# Varying an antibody against ribosomal RNA large subunit methyltransferase E

The target is ribosomal RNA large subunit methyltransferase E from the Parcubacteria group, possibly a single domain of it: MYRKDRKEEYYTKKAKKEGYPARSVYKLKEIDETFGVIKEGDLVLDLGSAPGSWLSYISKKAGKVYGIDENETEIGGDNIVFIRKDINDESVLDMIRGLKFDSVVADLSPKTTGIRFLDSGLSLELSERAFFIAKKVLKEGGDFVCKIFESQESSDFIKSIGPSFKMIKRFRPKAVLRKSKEFYIVAKGFKKSKLTLGDCSESSFCVKVK

The starting antibody Fv, with each chain numbered sequentially: VH: QVQLQESGPGLVKPSETLSLTCTVSGFSSFVLIIHWVRQAPGKGLEWLGVILNNGGAAYNTPFTSRLTISVDTSKNQFSLKLSSVTAADTAVYYCARQRYFVFDHWGQGTLVTVSS VL: EIVLTQSPDFQSVTPKEKVTITCRASQSVGNSLHWYQQKPDQSPKLLIKHGSTLMSGIPSRFSGSGSGTDFTLTINSLEAEDAATYYCQQLRVAPLTFGQGTKLEIK

Structure prediction before any mutation:
């Protein structure tokens, strides 16, 4: 209990000293140092980017970063494009459809209802939406990083997206609190399909071709 | 297209158990969040509880001793059982899907009358 | 428990006029407040999510504003088909709660 308070205080103080809005930046930094998901010159999409810690980190390394969040951010810069929208809004894809991203990162959490199983289910709904967006906008060979809360349903989700990537790794950064069921998937090497279910009319039969 | 359909007896005797089923179809997500809501004749909407397709359920406080919400995942059926009913439990009963943070689909509702 | 109080309870309105319905929460709900329309013998229909986001297929004469504790639903040129009961709902904290409803009738 007191170890949790010290760990949280340490990363909060470190974030302030290094000029980041919040300590969550060290989760992405550790993921990037381990798996190399943000490279110089990259075009990166940051889903759930407010208040802007991940956005700030990415902008210092990547060529350009797009952030999408319904909440405001104070983070700005010449290579930062911020779109104030709910990622569940249908218009989001139209706003970024012509872009091809080297990486899509998603650190999405619903506001808690206080009902643990419901909050876990809502979190997985956001992860599913993040992958749906990533599937539309990632380059061949691109990387996807997504927050996951551990559950049977999230394990099934991870299995379902596995064929879309060369490699998927589960990773729990040190900056994640000990009691949290939170971890990240790091999916590398996106494989574009010639035909996807999302491109077909619901009134007609769709066939996967690989 | 998500569809919700409530079913069950329209008449229940006092002190007996009200039993309803909500059948859900047309969804493709790994998570299905179903709420039960009722509306007494001429009255407002009252939240009863919520269940996920993994069986986790929570209830509104006044109903915790009388209400059970359950799921049969093989049939995509969600059940509501309310014991020891009185005339005050006469209402239209709805099931509704929560997607993300809103109830985006409702069943058509089924009227249950508690009368001798 | 978060109590949602709507005003007015009832209003008789001439077509083409502007209608304003308020919903006041006993505690802040952020933007986790939603508006539903219910016509007689029908299930509720979601009009506005998150205080101000109009749902697809809902006429633009409907709008919502507010956050925290004070929310407003506005109908800018009432049509006869808008005669219904309107409910606000919060999804911020369990138990989930609805306002008591506002019934609109056409003169």

All structures and binding outcomes here are computed predictions, not measurements.

## 1. Heavy-chain Q98K

Would Q98K be worth keeping?

Result: No, predicted binding declines sharply. The starting design remains the template, the best design so far, on which each trial builds.

Heavy-chain Q98, in CDR-H3, only grazes target L118, L122 and E125. With lysine, the antibody has no reliable placement. A charge may be hard to accommodate here, but such light contacts don't explain the loss.

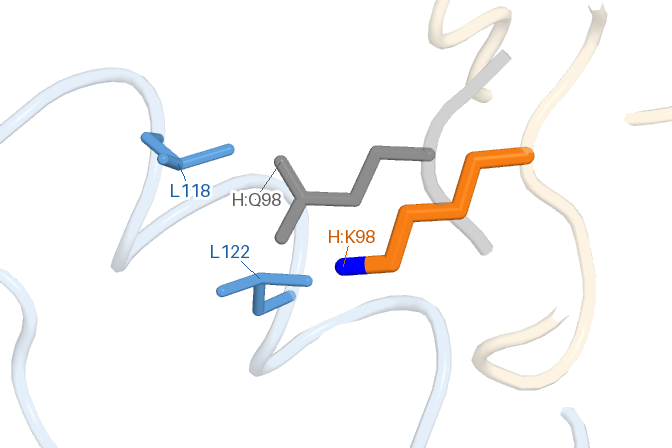
Heavy-chain Q98K near target L118 and L122, with the old side chain gray, the new one orange and target residues blue. Only one of the repeated predictions is pictured each time, with dashes for its possible hydrogen bonds; the description keeps to bonds found in a majority of the models.

## 2. Heavy-chain L52S

Does the L52S variant bind more tightly or more loosely than the template?

Result: Far more loosely, by prediction.

In CDR-H2, heavy-chain L52 rests against F117 and L118 on a target helix. Small, polar serine probably cannot cover this hydrophobic patch, and no clear binding arrangement emerges.

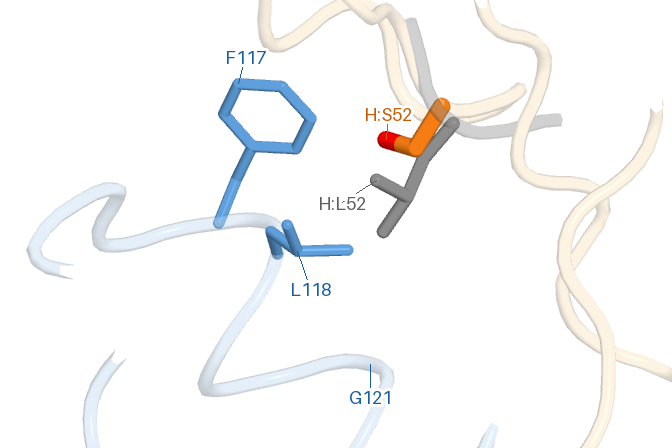
Heavy-chain L52S beside target F117, L118 and G121.

## 3. Heavy-chain S29N

How is binding affected by S29N?

Result: Very negatively, in the prediction.

Heavy-chain S29, in CDR-H1, just brushes target E128, yet asparagine leaves the antibody's position uncertain. That contact explains little; perhaps the loop needs a small residue here.

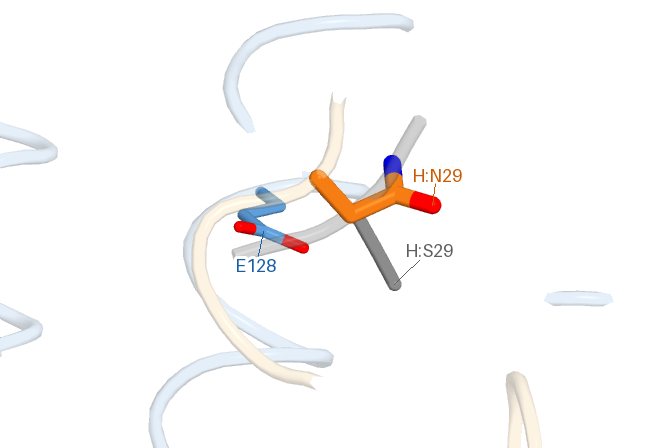
Heavy-chain S29N beside target E128.

## 4. Heavy-chain F30L

Is F30L worth adopting?

Result: No, modelled binding falls steeply.

Heavy-chain F30, in CDR-H1, nestles against target E128, D156, F157 and S160, and its backbone hydrogen-bonds to E128. The leucine variant finds no dependable fit. Leucine is still hydrophobic, which suggests that the ring's size and flat shape matter.

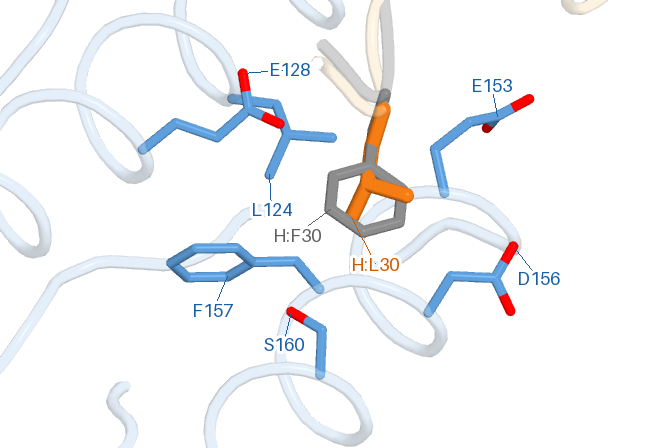
Heavy-chain F30L among target E128, D156, F157 and S160.

## 5. Heavy-chain L52W

Does L52W tighten or loosen binding?

Result: It loosens predicted binding.

Tryptophan offers target F117 and L118 more hydrophobic surface than leucine does, but the resulting complex is uncertain. Its double ring may be too bulky for the space that leucine fills.

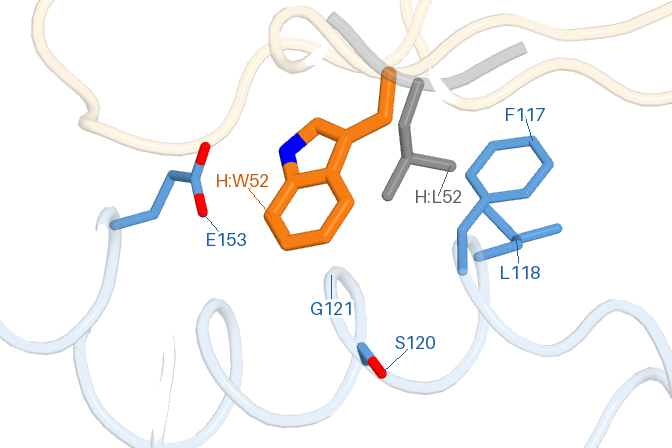
Heavy-chain L52W near target F117, L118, S120, G121 and E153.

## 6. Heavy-chain S29I

What does S29I do to binding?

Result: It greatly weakens computed binding.

Serine's faint contact with target E128 gives way to a complex with no settled geometry. Polar asparagine and hydrophobic isoleucine both fare badly, so the likely problem is extra bulk or the missing hydroxyl.

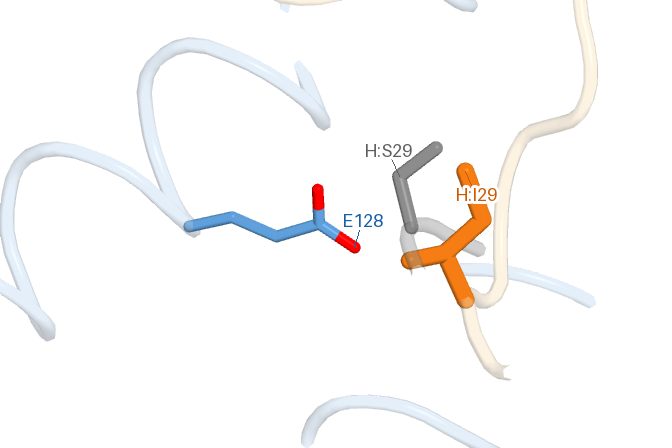
Heavy-chain S29I next to target E128.

## 7. Heavy-chain F30H

Would F30H earn a place in the template?

Result: No, predicted binding is much poorer.

Histidine keeps a flat ring where phenylalanine meets target F157 and its neighbours, yet this variant cannot be placed with confidence. A smaller, more polar ring is apparently a poor stand-in.

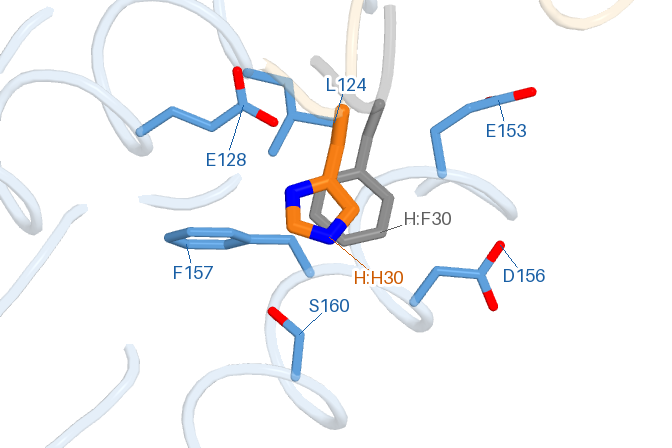
Heavy-chain F30H among target E128, D156, F157 and S160.

## 8. Heavy-chain N54D

Is the N54D variant a tighter or a looser binder?

Result: Looser, as modelled.

Heavy-chain N54, in CDR-H2, lies against target E153. Aspartate has nearly the same shape but puts a negative charge close to that glutamate, making repulsion the likely cause.

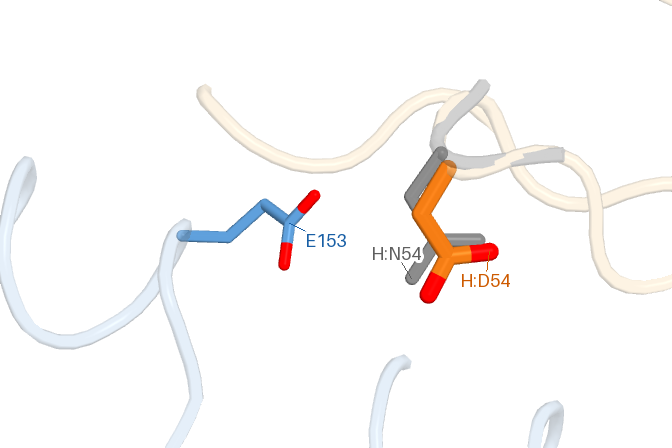
Heavy-chain N54D beside target E153.

## 9. Heavy-chain F30P

How does binding respond to F30P?

Result: It is predicted to suffer badly.

Proline removes the ring that meets target D156, F157 and S160, and constrains a backbone that hydrogen-bonds to target E128. Either change could explain why no convincing complex forms.

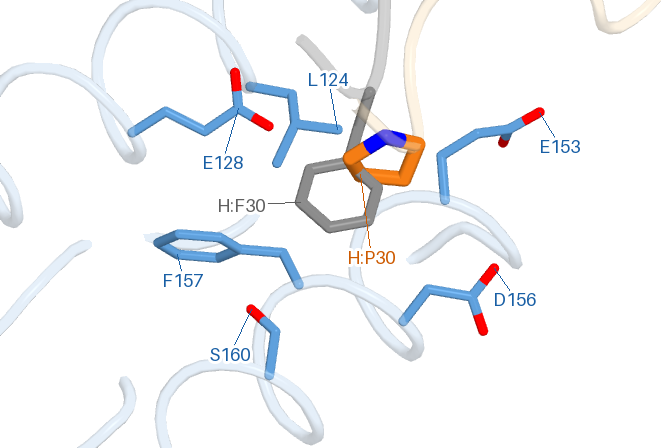
Heavy-chain F30P among target E128, D156, F157 and S160.

## 10. Light-chain K49N

Is K49N a substitution to keep?

Result: No, computed binding drops a long way.

Light-chain K49 is a framework residue with no consistent target contact in the template. Asparagine removes its charge and reach, and the binding mode becomes unclear. The template's contacts don't account for this.

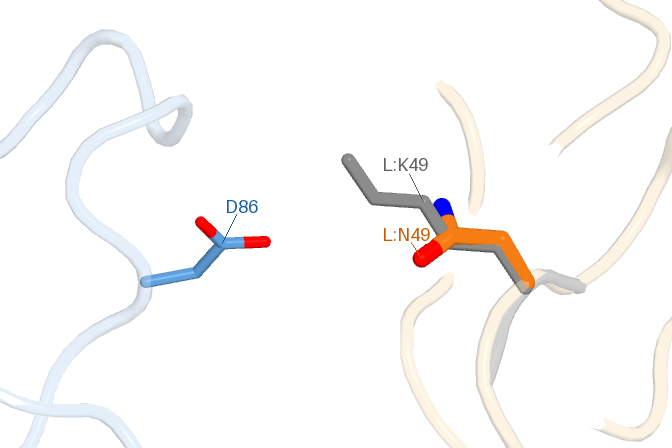
Light-chain K49N near target D86, with the variant laid onto the template's pose.

## 11. Heavy-chain N54R

Does the N54R variant hold the target more tightly or more loosely?

Result: Neither; it is predicted to bind about as well, so the template keeps asparagine.

Arginine lies against target E153 as asparagine does, while the antibody shifts position. No salt bridge appears despite the opposite charges. Avoiding a negative charge here seems to matter more than supplying a positive one.

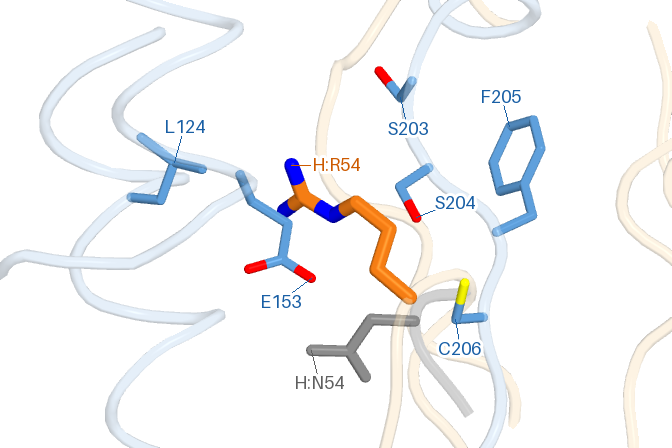
Heavy-chain N54R near target L124, E153 and S203 to C206, with the old binder laid onto the new pose.

## 12. Heavy-chain A58V

How does A58V affect binding?

Result: Negatively, and by a wide predicted margin.

Heavy-chain A58, in CDR-H2, sits against target I115 and F117. Valine suits them chemically, yet gives no trustworthy placement. There may be room for a methyl group but not a branched side chain.

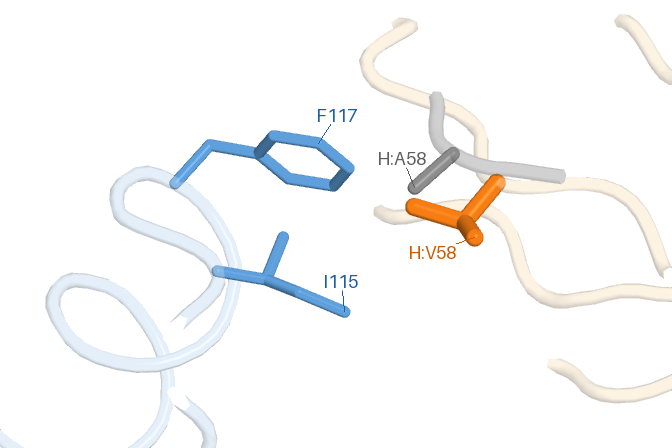
Heavy-chain A58V beside target I115 and F117.

## 13. Heavy-chain G56Q

Would adopting G56Q be worthwhile?

Result: Yes, predicted binding improves, and this variant becomes the template.

Heavy-chain G56, in CDR-H2, hardly reaches target F117, whereas glutamine packs against it. Although its tip is polar, glutamine has methylene groups and a flat amide that can lie along an aromatic ring. The added contact plausibly outweighs the packing lost between heavy-chain F30 and target E128.

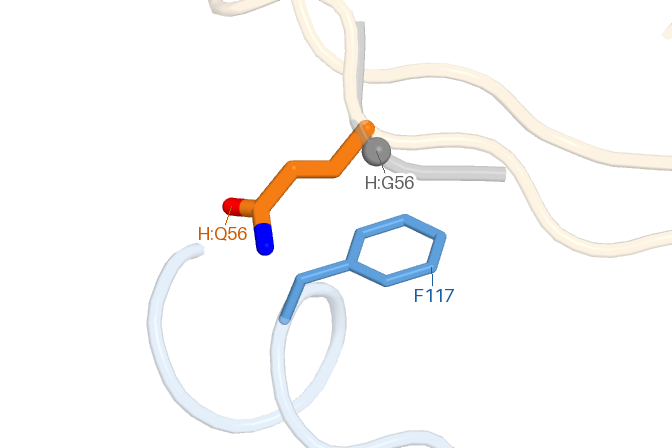
Heavy-chain G56Q beside target F117.

## 14. Heavy-chain Y100F

Is binding tighter or looser with Y100F?

Result: Neither; modelled binding barely changes, and tyrosine stays.

At this CDR-H3 position, both rings contact target N88, E125 and R129, and the backbone hydrogen bond to E125 persists. The tyrosine hydroxyl therefore seems to add little.

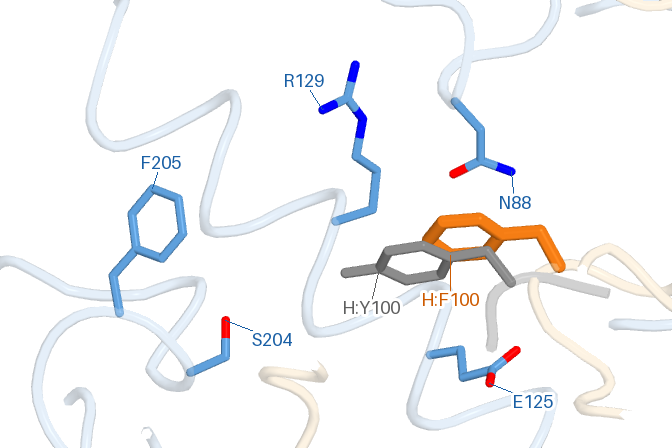
Heavy-chain Y100F among target N88, E125 and R129.

## 15. Heavy-chain L52V

What effect does L52V have on binding?

Result: A strongly negative one, by prediction.

Valine is shorter than leucine and may not reach target F117 and L118; the antibody's placement becomes doubtful. Alongside serine and tryptophan, this points to a need for both hydrophobic character and a close match in size.

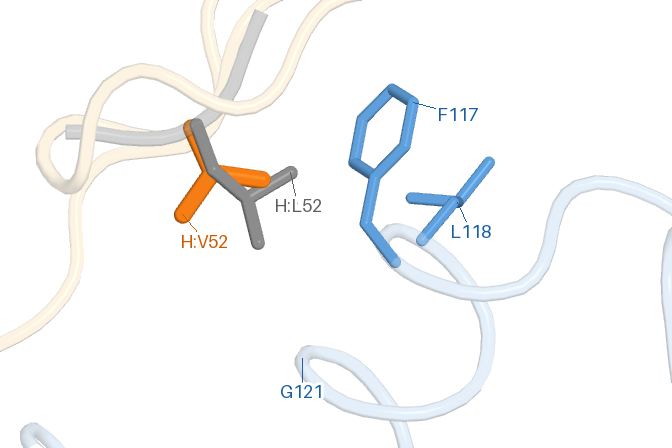
Heavy-chain L52V near target F117, L118 and G121, with the variant laid onto the template's pose.

## 16. Heavy-chain F101S

Should F101S be carried forward?

Result: Yes, computed binding improves, and it joins G56Q in the template.

Heavy-chain F101, in CDR-H3, presses against target P110, L122 and L126, while serine only skims target K111. That local loss doesn't explain the improvement, but contacts change elsewhere too. Heavy-chain S29 gains a backbone-to-backbone hydrogen bond with target V207, and heavy-chain F30 gains packing against target E128 and C200.

In exchange, heavy-chain R99 loses its salt bridge to target E128, heavy-chain V50 its packing with target F117, and light-chain R92 its packing with target K111. Removing the ring may let the antibody settle into a better overall fit.

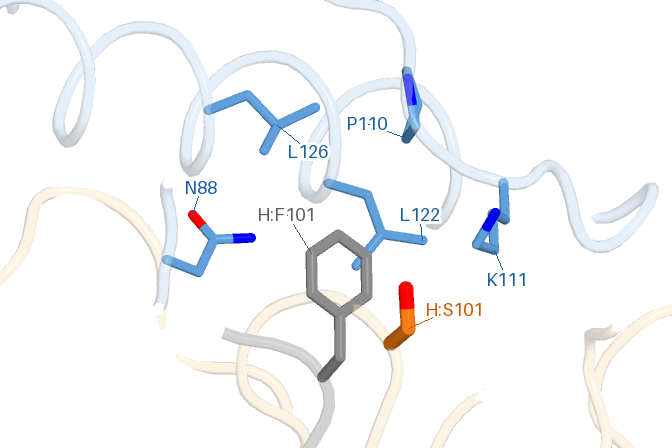
Heavy-chain F101S near target P110, K111, L122 and L126.

## 17. Heavy-chain I33L

Does I33L make binding tighter or looser?

Result: Looser in the prediction, so the template keeps isoleucine.

Both isomers contact target L118 and L122 from CDR-H1, but their surroundings rearrange. The backbone hydrogen bond with target V207 moves from heavy-chain S29 to S28. Heavy-chain L32 trades target V207 for F205, which heavy-chain N53 also meets, and heavy-chain L52 loses target L118. The different branching may nudge neighbouring residues into a less favorable fit.

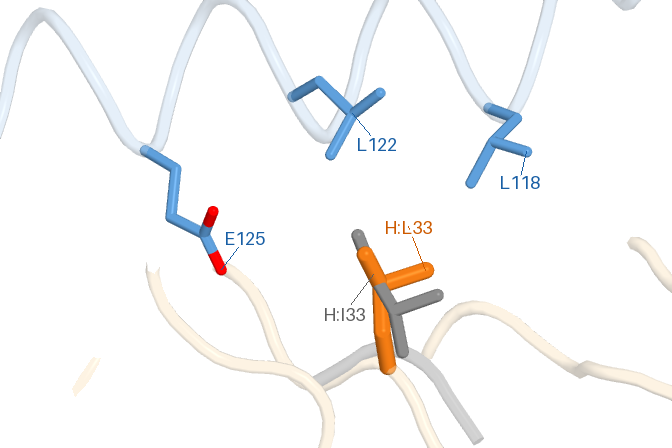
Heavy-chain I33L beside target L118, L122 and E125.

## The best design

The best design carries heavy-chain G56Q and F101S. It is predicted to bind far better than the start, with a confidently modelled interface.

Its sequence is: VH: QVQLQESGPGLVKPSETLSLTCTVSGFSSFVLIIHWVRQAPGKGLEWLGVILNNGQAAYNTPFTSRLTISVDTSKNQFSLKLSSVTAADTAVYYCARQRYSVFDHWGQGTLVTVSS VL: EIVLTQSPDFQSVTPKEKVTITCRASQSVGNSLHWYQQKPDQSPKLLIKHGSTLMSGIPSRFSGSGSGTDFTLTINSLEAEDAATYYCQQLRVAPLTFGQGTKLEIK

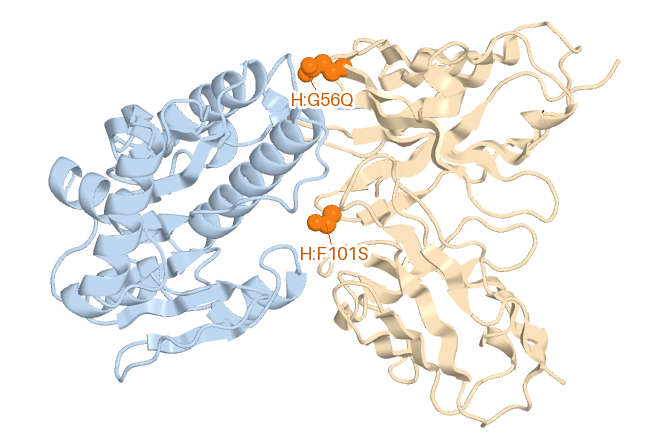
The final complex, with the target pale blue, the binder pale orange and the heavy-chain G56Q and F101S side chains as orange spheres.

## What this target wants from a binder

The predictions favor closely sized side chains over the hydrophobic patch formed by target I115, F117, L118 and L122. On the heavy chain, that means isoleucine at 33, leucine at 52 and alanine at 58, with glutamine rather than glycine at 56 to reach target F117.

They also favor phenylalanine at heavy-chain 30, against target D156, F157 and S160, and a small serine at heavy-chain 29, which in the best design hydrogen-bonds to target E128 and V207. Target E125 takes a salt bridge from heavy-chain R99 and a backbone hydrogen bond from heavy-chain 100, where tyrosine and phenylalanine serve about equally. Nearby, serine is preferred to phenylalanine at heavy-chain 101.

Light-chain A94 adds a backbone hydrogen bond with target T113 and packing against I115. Light-chain K49 forms a salt bridge with target D86 in the best design, a possible reason to keep its positive charge.

The predictions argue against a negative charge at heavy-chain 54 beside target E153, lysine at heavy-chain 98, extra bulk at heavy-chain 29 or 58, and either shrinking or enlarging heavy-chain L52. Even swaps between similar hydrophobic residues cost predicted binding, so shape appears to matter as much as chemistry on this surface.